# Shaping a nanobody against ribosomal protein uL24

The target is uL24, a protein of the large ribosomal subunit. The nanobody's site on it spans several strands and their neighbouring loops, where acidic side chains lie among hydrophobic ones.

Target sequence: MVRVISSQPRKQRKARYNAPHHMRGSLLHAALSKELQGKYKRRSIRVIKGDTVKVLRGDHAGTEGLVDYVITRDARIVVDGVSVKKADGTEVPRPVDPSNVMITDLNLEDKRREQKLSGE

Starting nanobody: QVQLVESGGGLVQPGGSLRLSCAASGFSFNVYSMNWVRQPPGKGLEWVSGITSVIRETTYADSVEGRFTIIRDNDKKMVYLQMTSLKTEDTAVYYCARYKRRNGERIFEHEGQGTQVTVSS

Structure prediction before any mutation:
């Protein structure tokens, strides 16, 4: 008769709702490339999913990749191609600190972000 | 080297369902986000859906949200697209792809032949 099945978009809402919104935005800011700084007249912006970043420091310095996911709770980002190899040879993502990357291309699909960048 | 092999397409009537598959090899699949894109007849590529590598967060184009579900299996290096409530405008060649952003635009890099989905009565 009744199966208890939890298909809840509320788990996504609960995670977003419980995110520390008092968290200072600078923890998720990454520097813009010089080209982007000239275009948008700012040195940094909060990194979002879909931005392209270049890793500046650490084992993956020089790697450029798409921001796959932002881990807001830990102030870290997951970048395509940035990984660590486990002992069994499998690769798993290695989150990086936004202070160690530079944004080389912006995701402007969200018009609010585009307006913020254009509005100074 | 990099190979993405799509399958599961076919001819269906409006309202029907299909499940597309994409077999990946030649790259570190587990650490890349994956996407489905499609090319309708006589048009350019359009993005359909994406799924992240870490938490498997899913995103969808407005035109398919609620009807399509993207799924990944990292152990088998597979990406799937479960399509339901298909419409004639869903007719296209479907590709799985990684994407990059260049000058603010999504650039989709597909390697496979794609799989044809045709929705017609």
């Amino acid at each position: 008769m009744v199966r208890v099945i939890s298909s809840q978009p509320r788990k996504q809402r609960k995670a977003r709702y419980n995110a520390p919104h008092h968290m200072r935005g600078s923890l998720l800011h990454a520097a813009l490339s010089k080209e982007l700084q000239g275009k948008y007249k700012r040195r940094s912006i909060r990194v979002i999913k879909g931005d392209t970043v270049k890793v500046l420091r650490g084992d993956h310095a020089g790697t450029e990749g798409l921001v796959d996911y932002v881990i807001t709770r830990d102030a870290r980002i997951v970048v395509d191609g940035v990984s660590v190899k486990k002992a069994d040879g499998t690769e798993v993502p290695r989150p990086v600190d936004p202070s160690n990357v530079m944004i080389t291309d912006l995701n402007l699909e969200d018009k609010r972000r585009e307006q913020k960048l254009s509005g100074e | 080297q990099v190979q993405l092999v799509e399958s599961g397409g076919g001819l269906v009537q409006p309202g029907g369902s299909l499940r597309l598959s994409c077999a990946a090899s030649g790259f570190s699949f587990n650490v890349y986000s994956m996407n489905w894109v499609r090319q309708p007849p006589g048009k350019g590529l359009e993005w359909v859906s994406g799924i992240t590598s870490v938490i498997r967060e899913t995103t969808y184009a407005d035109s398919v949200e609620g009807r399509f579900t993207i799924i990944r299996d990292n152990d088998k290096k597979m990406v799937y697209l479960q399509m339901t409530s298909l419409k004639t405008e869903d007719t296209a060649v479907y590709y799985c792809a990684r994407y990059k952003r260049r000058n603010g635009e999504r650039i989709f890099e597909h390697e496979g032949q794609g799989t044809q989905v045709t929705v017609s009565s």

Every structure and every effect on binding described here is computed, not measured. Each step makes one change to the reference, the best design so far. Residues are numbered sequentially along each chain, not by an antibody scheme.

## CDR1 and CDR2 around the target's Asp68 and Asp80

The binder's Ser33 hydrogen-bonds to the target's Asp80 through both backbone and side chain. What does S33K do? The predicted effect is strongly negative, and serine stays. No reliable pose emerges. Lysine complements aspartate in charge, but is probably too long for this close pairing.

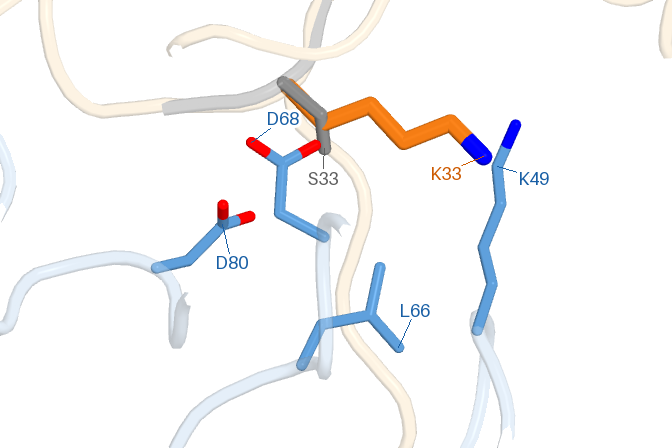
S33K is laid onto the earlier design's pose, with the old side chain gray, the new one orange, and the target's Lys49, Leu66, Asp68 and Asp80 blue. The close-ups each come from a single predicted structure, whose polar contacts are dashed; only those that persist from model to model count as bonds in the text.

The binder's Ser53 bonds in the same way to the target's Asp68. How does S53K fare? Here the predicted effect is negative, and the nanobody's placement is again uncertain. A small hydroxyl group seems to suit this aspartate better than a long, charged chain.

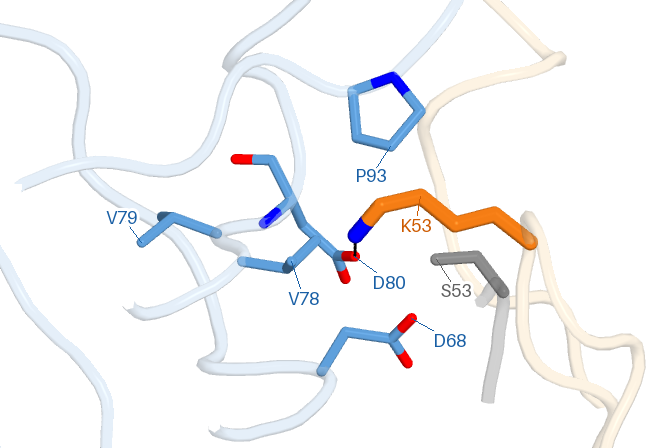
S53K is shown with the target's Asp68, Val78, Val79, Asp80 and Pro93.

What about Y32D, replacing a binder tyrosine that rests against the target's Asp80 and Gly81? The change has a large negative predicted effect and yields no trustworthy pose. Losing the ring likely costs packing, and the new carboxylate may repel Asp80.

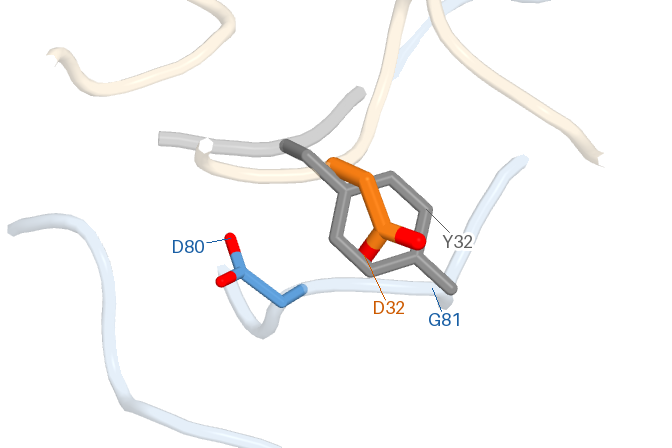
Y32D appears beside the target's Asp80 and Gly81.

The binder's Val31 shares a backbone hydrogen bond with the target's Gly81 and nestles against Ser83, Glu91, Val92 and Pro93. What follows from V31L? The predicted effect is negative, so the starting design remains the reference. With no dependable pose to inspect, crowding by the longer leucine is only a plausible explanation.

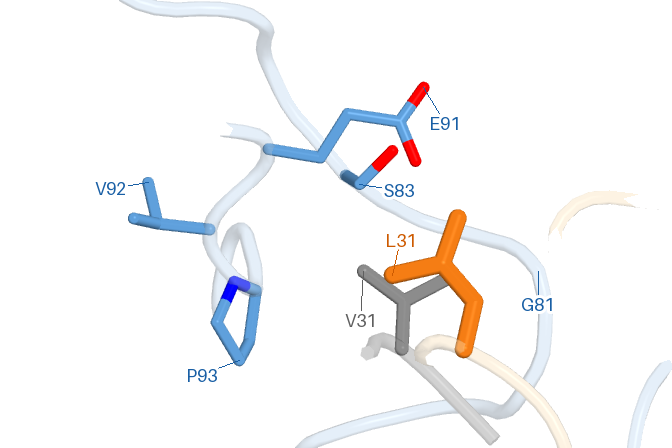
V31L is shown among the target's Gly81, Ser83, Glu91, Val92 and Pro93.

## CDR2 against the strands

The binder's Thr52 leans on the target's Asp68. What happens when T52S removes its methyl group? The predicted effect is strongly positive, and the change enters the reference. Ser52 only grazes Asp68, and the binder's Val54 loses contact with the target's Val78. These contacts do not explain the gain, though a smaller residue may let the loop settle more comfortably.

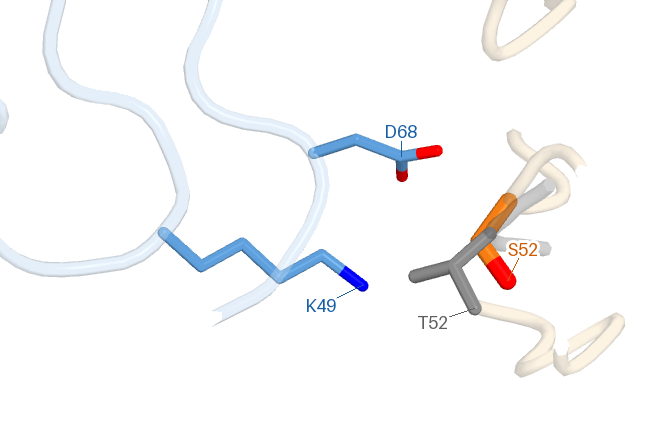
T52S is drawn near the target's Lys49 and Asp68.

The binder's Val54 now touches only the target's Pro93. How does V54F compare? Its predicted effect is positive, so it is carried forward with T52S. The ring reaches the target's Tyr69, Ile71, Val78 and Pro95, probably covering a hydrophobic patch too broad for valine.

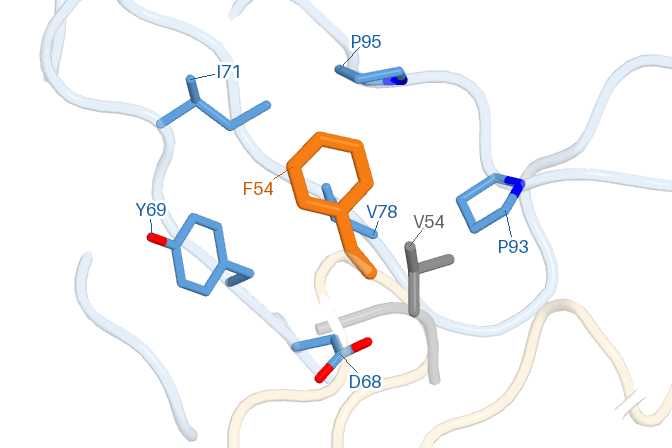
V54F is shown with the target's Tyr69, Ile71, Val78, Pro93 and Pro95.

## CDR1 and CDR3 on the flanks of the site

The binder's Ser28 hydrogen-bonds to the target's Glu91. Where does S28H lead? To a strongly negative predicted effect. Histidine keeps the bond and adds packing on Glu91, but the binder's Phe54 parts from the target's Tyr69, Ile71 and Val78. Accommodating bulk in one loop may disturb the fit of another.

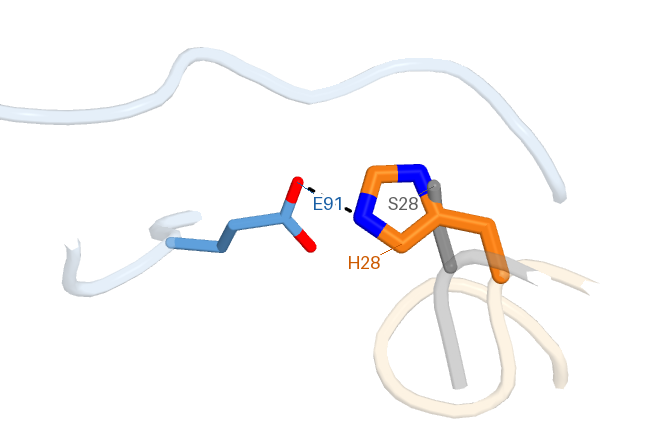
S28H appears next to the target's Glu91.

In CDR3, the binder's Arg101 forms a salt bridge with the target's Glu109, hydrogen-bonds to its Gly50 and Thr52, and lies along Asp105, Leu106 and Asn107. What does R101N bring? The predicted effect is negative. Asparagine bonds to the target's Gly50, Thr52 and Leu106 and touches Asn107, but the salt bridge disappears. The binder's Gly104 also loses its bond to the target's Asp105, and Phe54 its contact with the target's Pro95. Arginine's charge and reach both seem to matter.

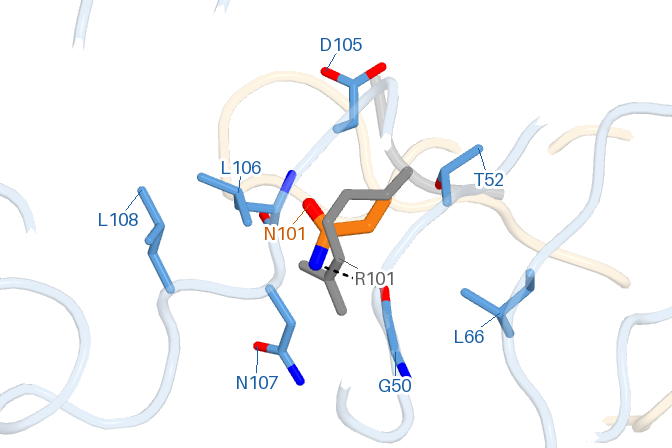
R101N is shown with the target's Gly50, Thr52, Asp105, Leu106 and Asn107.

And R101Y, which puts a ring in place of that same salt-bridging arginine? This time the predicted effect is strongly negative. Tyrosine hydrogen-bonds to the target's Thr52, Asn107 and Glu109, while the binder's Gly104 again lets go of Asp105. A rigid, neutral ring apparently cannot stand in for a flexible cation.

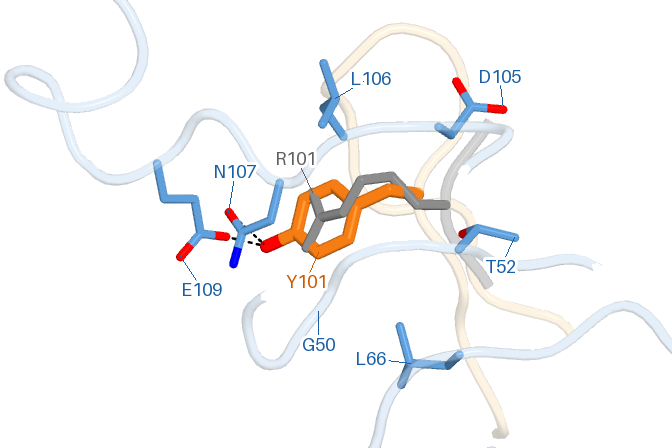
R101Y is drawn among the target's Gly50, Thr52, Asp105, Asn107 and Glu109.

Back in CDR1, the binder's Val31 sits against the target's Gly81, Ser83 and Glu91 through Pro93. What comes of V31T, similar in shape but more polar? The predicted effect is negative. The backbone bond to Gly81 survives, but packing on Gly81 and Pro93 does not. Together with leucine, this suggests a niche for something both compact and nonpolar.

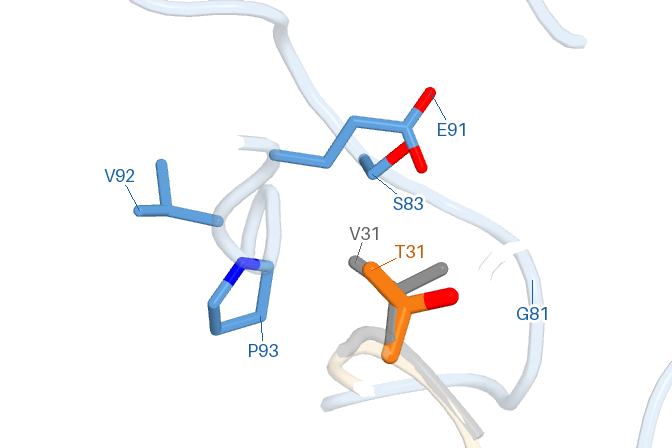
V31T appears with the target's Gly81, Ser83, Glu91, Val92 and Pro93.

Next door, the binder's Asn30 hydrogen-bonds to the backbone of the target's Glu91. How does N30H turn out? A large negative effect is predicted. Histidine rests on Glu91 without that bond, and the binder's Phe54 slips off the target's Pro95. The amide may help hold the loops in position.

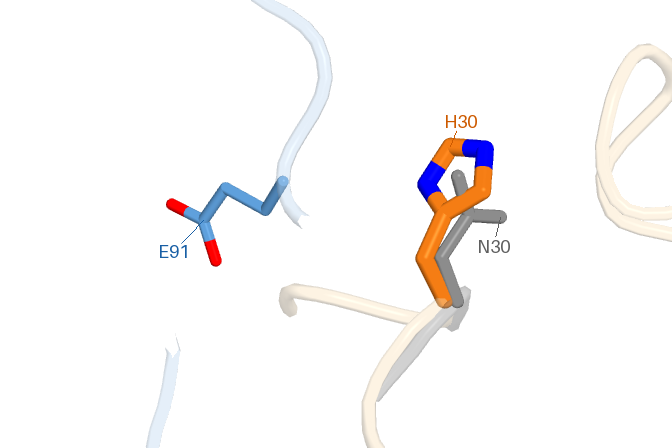
N30H is shown beside the target's Glu91.

## CDR3 around the target's Gly50 and Leu66

What if R101V swaps the binder's arginine, with its links to the target's Gly50, Thr52 and Glu109, for a small hydrophobic residue? The predicted effect is negative, and arginine stays. The pose shifts, putting valine against the target's Thr52, Glu64 and Gly65. The binder's Arg106 gains a bond to the target's Gly50 backbone, but the binder's Val31 and Phe54 both lose some packing. As with asparagine and tyrosine, the missing salt bridge is a likely cost.

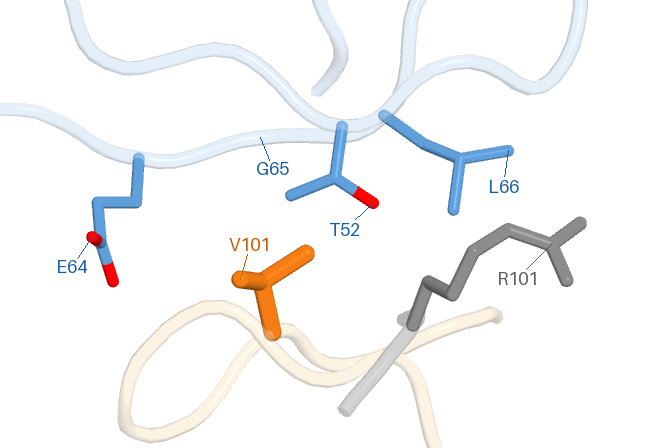
R101V is shown with the old binder laid onto the new pose, near the target's Thr52, Glu64, Gly65 and Leu66.

The binder's Tyr99 presses against the target's Leu66. What is the result of Y99I? The change has a negative predicted effect. Isoleucine hardly reaches Leu66, and the binder's Phe54 trades the target's Ile71, Val78 and Pro95 for Val92. The branched side chain probably fills this space less well than a ring.

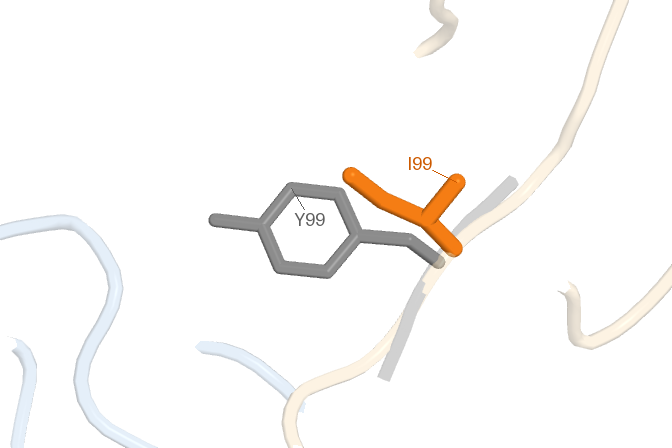
Y99I is shown with the old binder laid onto the new pose and no target residue close enough to draw.

How does Y99M do, with flexible methionine replacing the ring on the target's Leu66? Again the predicted effect is negative, leaving the reference unchanged. Methionine does touch Leu66, so contact alone cannot explain the result. Tyrosine's flat, rigid shape may be what both replacements lack.

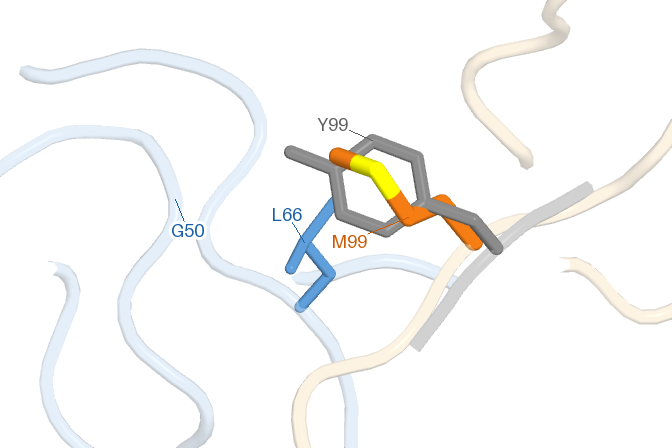
Y99M appears with the target's Gly50 and Leu66.

## The turn of CDR2

The binder's Arg56 has no lasting contact with the target. What does R56G do? Its predicted effect is positive, and it joins the reference. Glycine makes no consistent contact either, so the cause is unclear. It may ease the loop's turn, helping its neighbours meet the target.

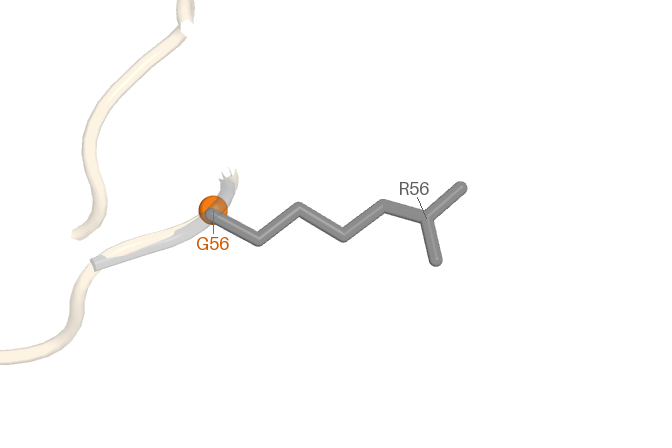
R56G is shown with no target residue near enough to draw.

## The interface as a whole

The best design combines T52S, V54F and R56G, and its predicted effect relative to the start is strongly positive.

Final nanobody: QVQLVESGGGLVQPGGSLRLSCAASGFSFNVYSMNWVRQPPGKGLEWVSGISSFIGETTYADSVEGRFTIIRDNDKKMVYLQMTSLKTEDTAVYYCARYKRRNGERIFEHEGQGTQVTVSS

In its confidently modelled interface, the binder's Ser52 hydrogen-bonds to the target's Asp68, and the binder's Glu57 forms a salt bridge with the target's Lys49.

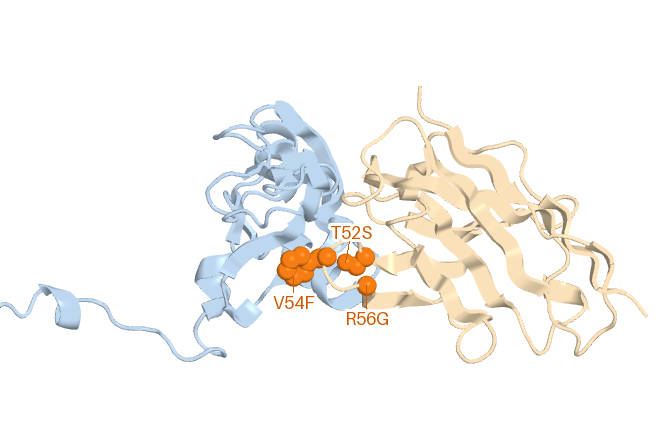
The whole final complex shows the target in pale blue and the binder in pale orange, with side chains that differ from the start as orange spheres.

The predictions favor serines at binder positions 33, 52 and 53, facing the target's Asp80 and Asp68, and an aromatic ring at 54 over the target's hydrophobic patch around Val78. Glycine is preferred to arginine at nearby 56. In CDR1 they favor compact, nonpolar Val31 and the ring of Tyr32, with Ser28 and Asn30 bonding to the target's Glu91. In CDR3 they favor Tyr99 on the target's Leu66 and a long, positive Arg101 reaching its Glu109.

They disfavor lysine at binder positions 33 and 53, aspartate at 32, histidine at 28 and 30, extra length or polarity at 31, aliphatic replacements at 99 and neutral ones at 101.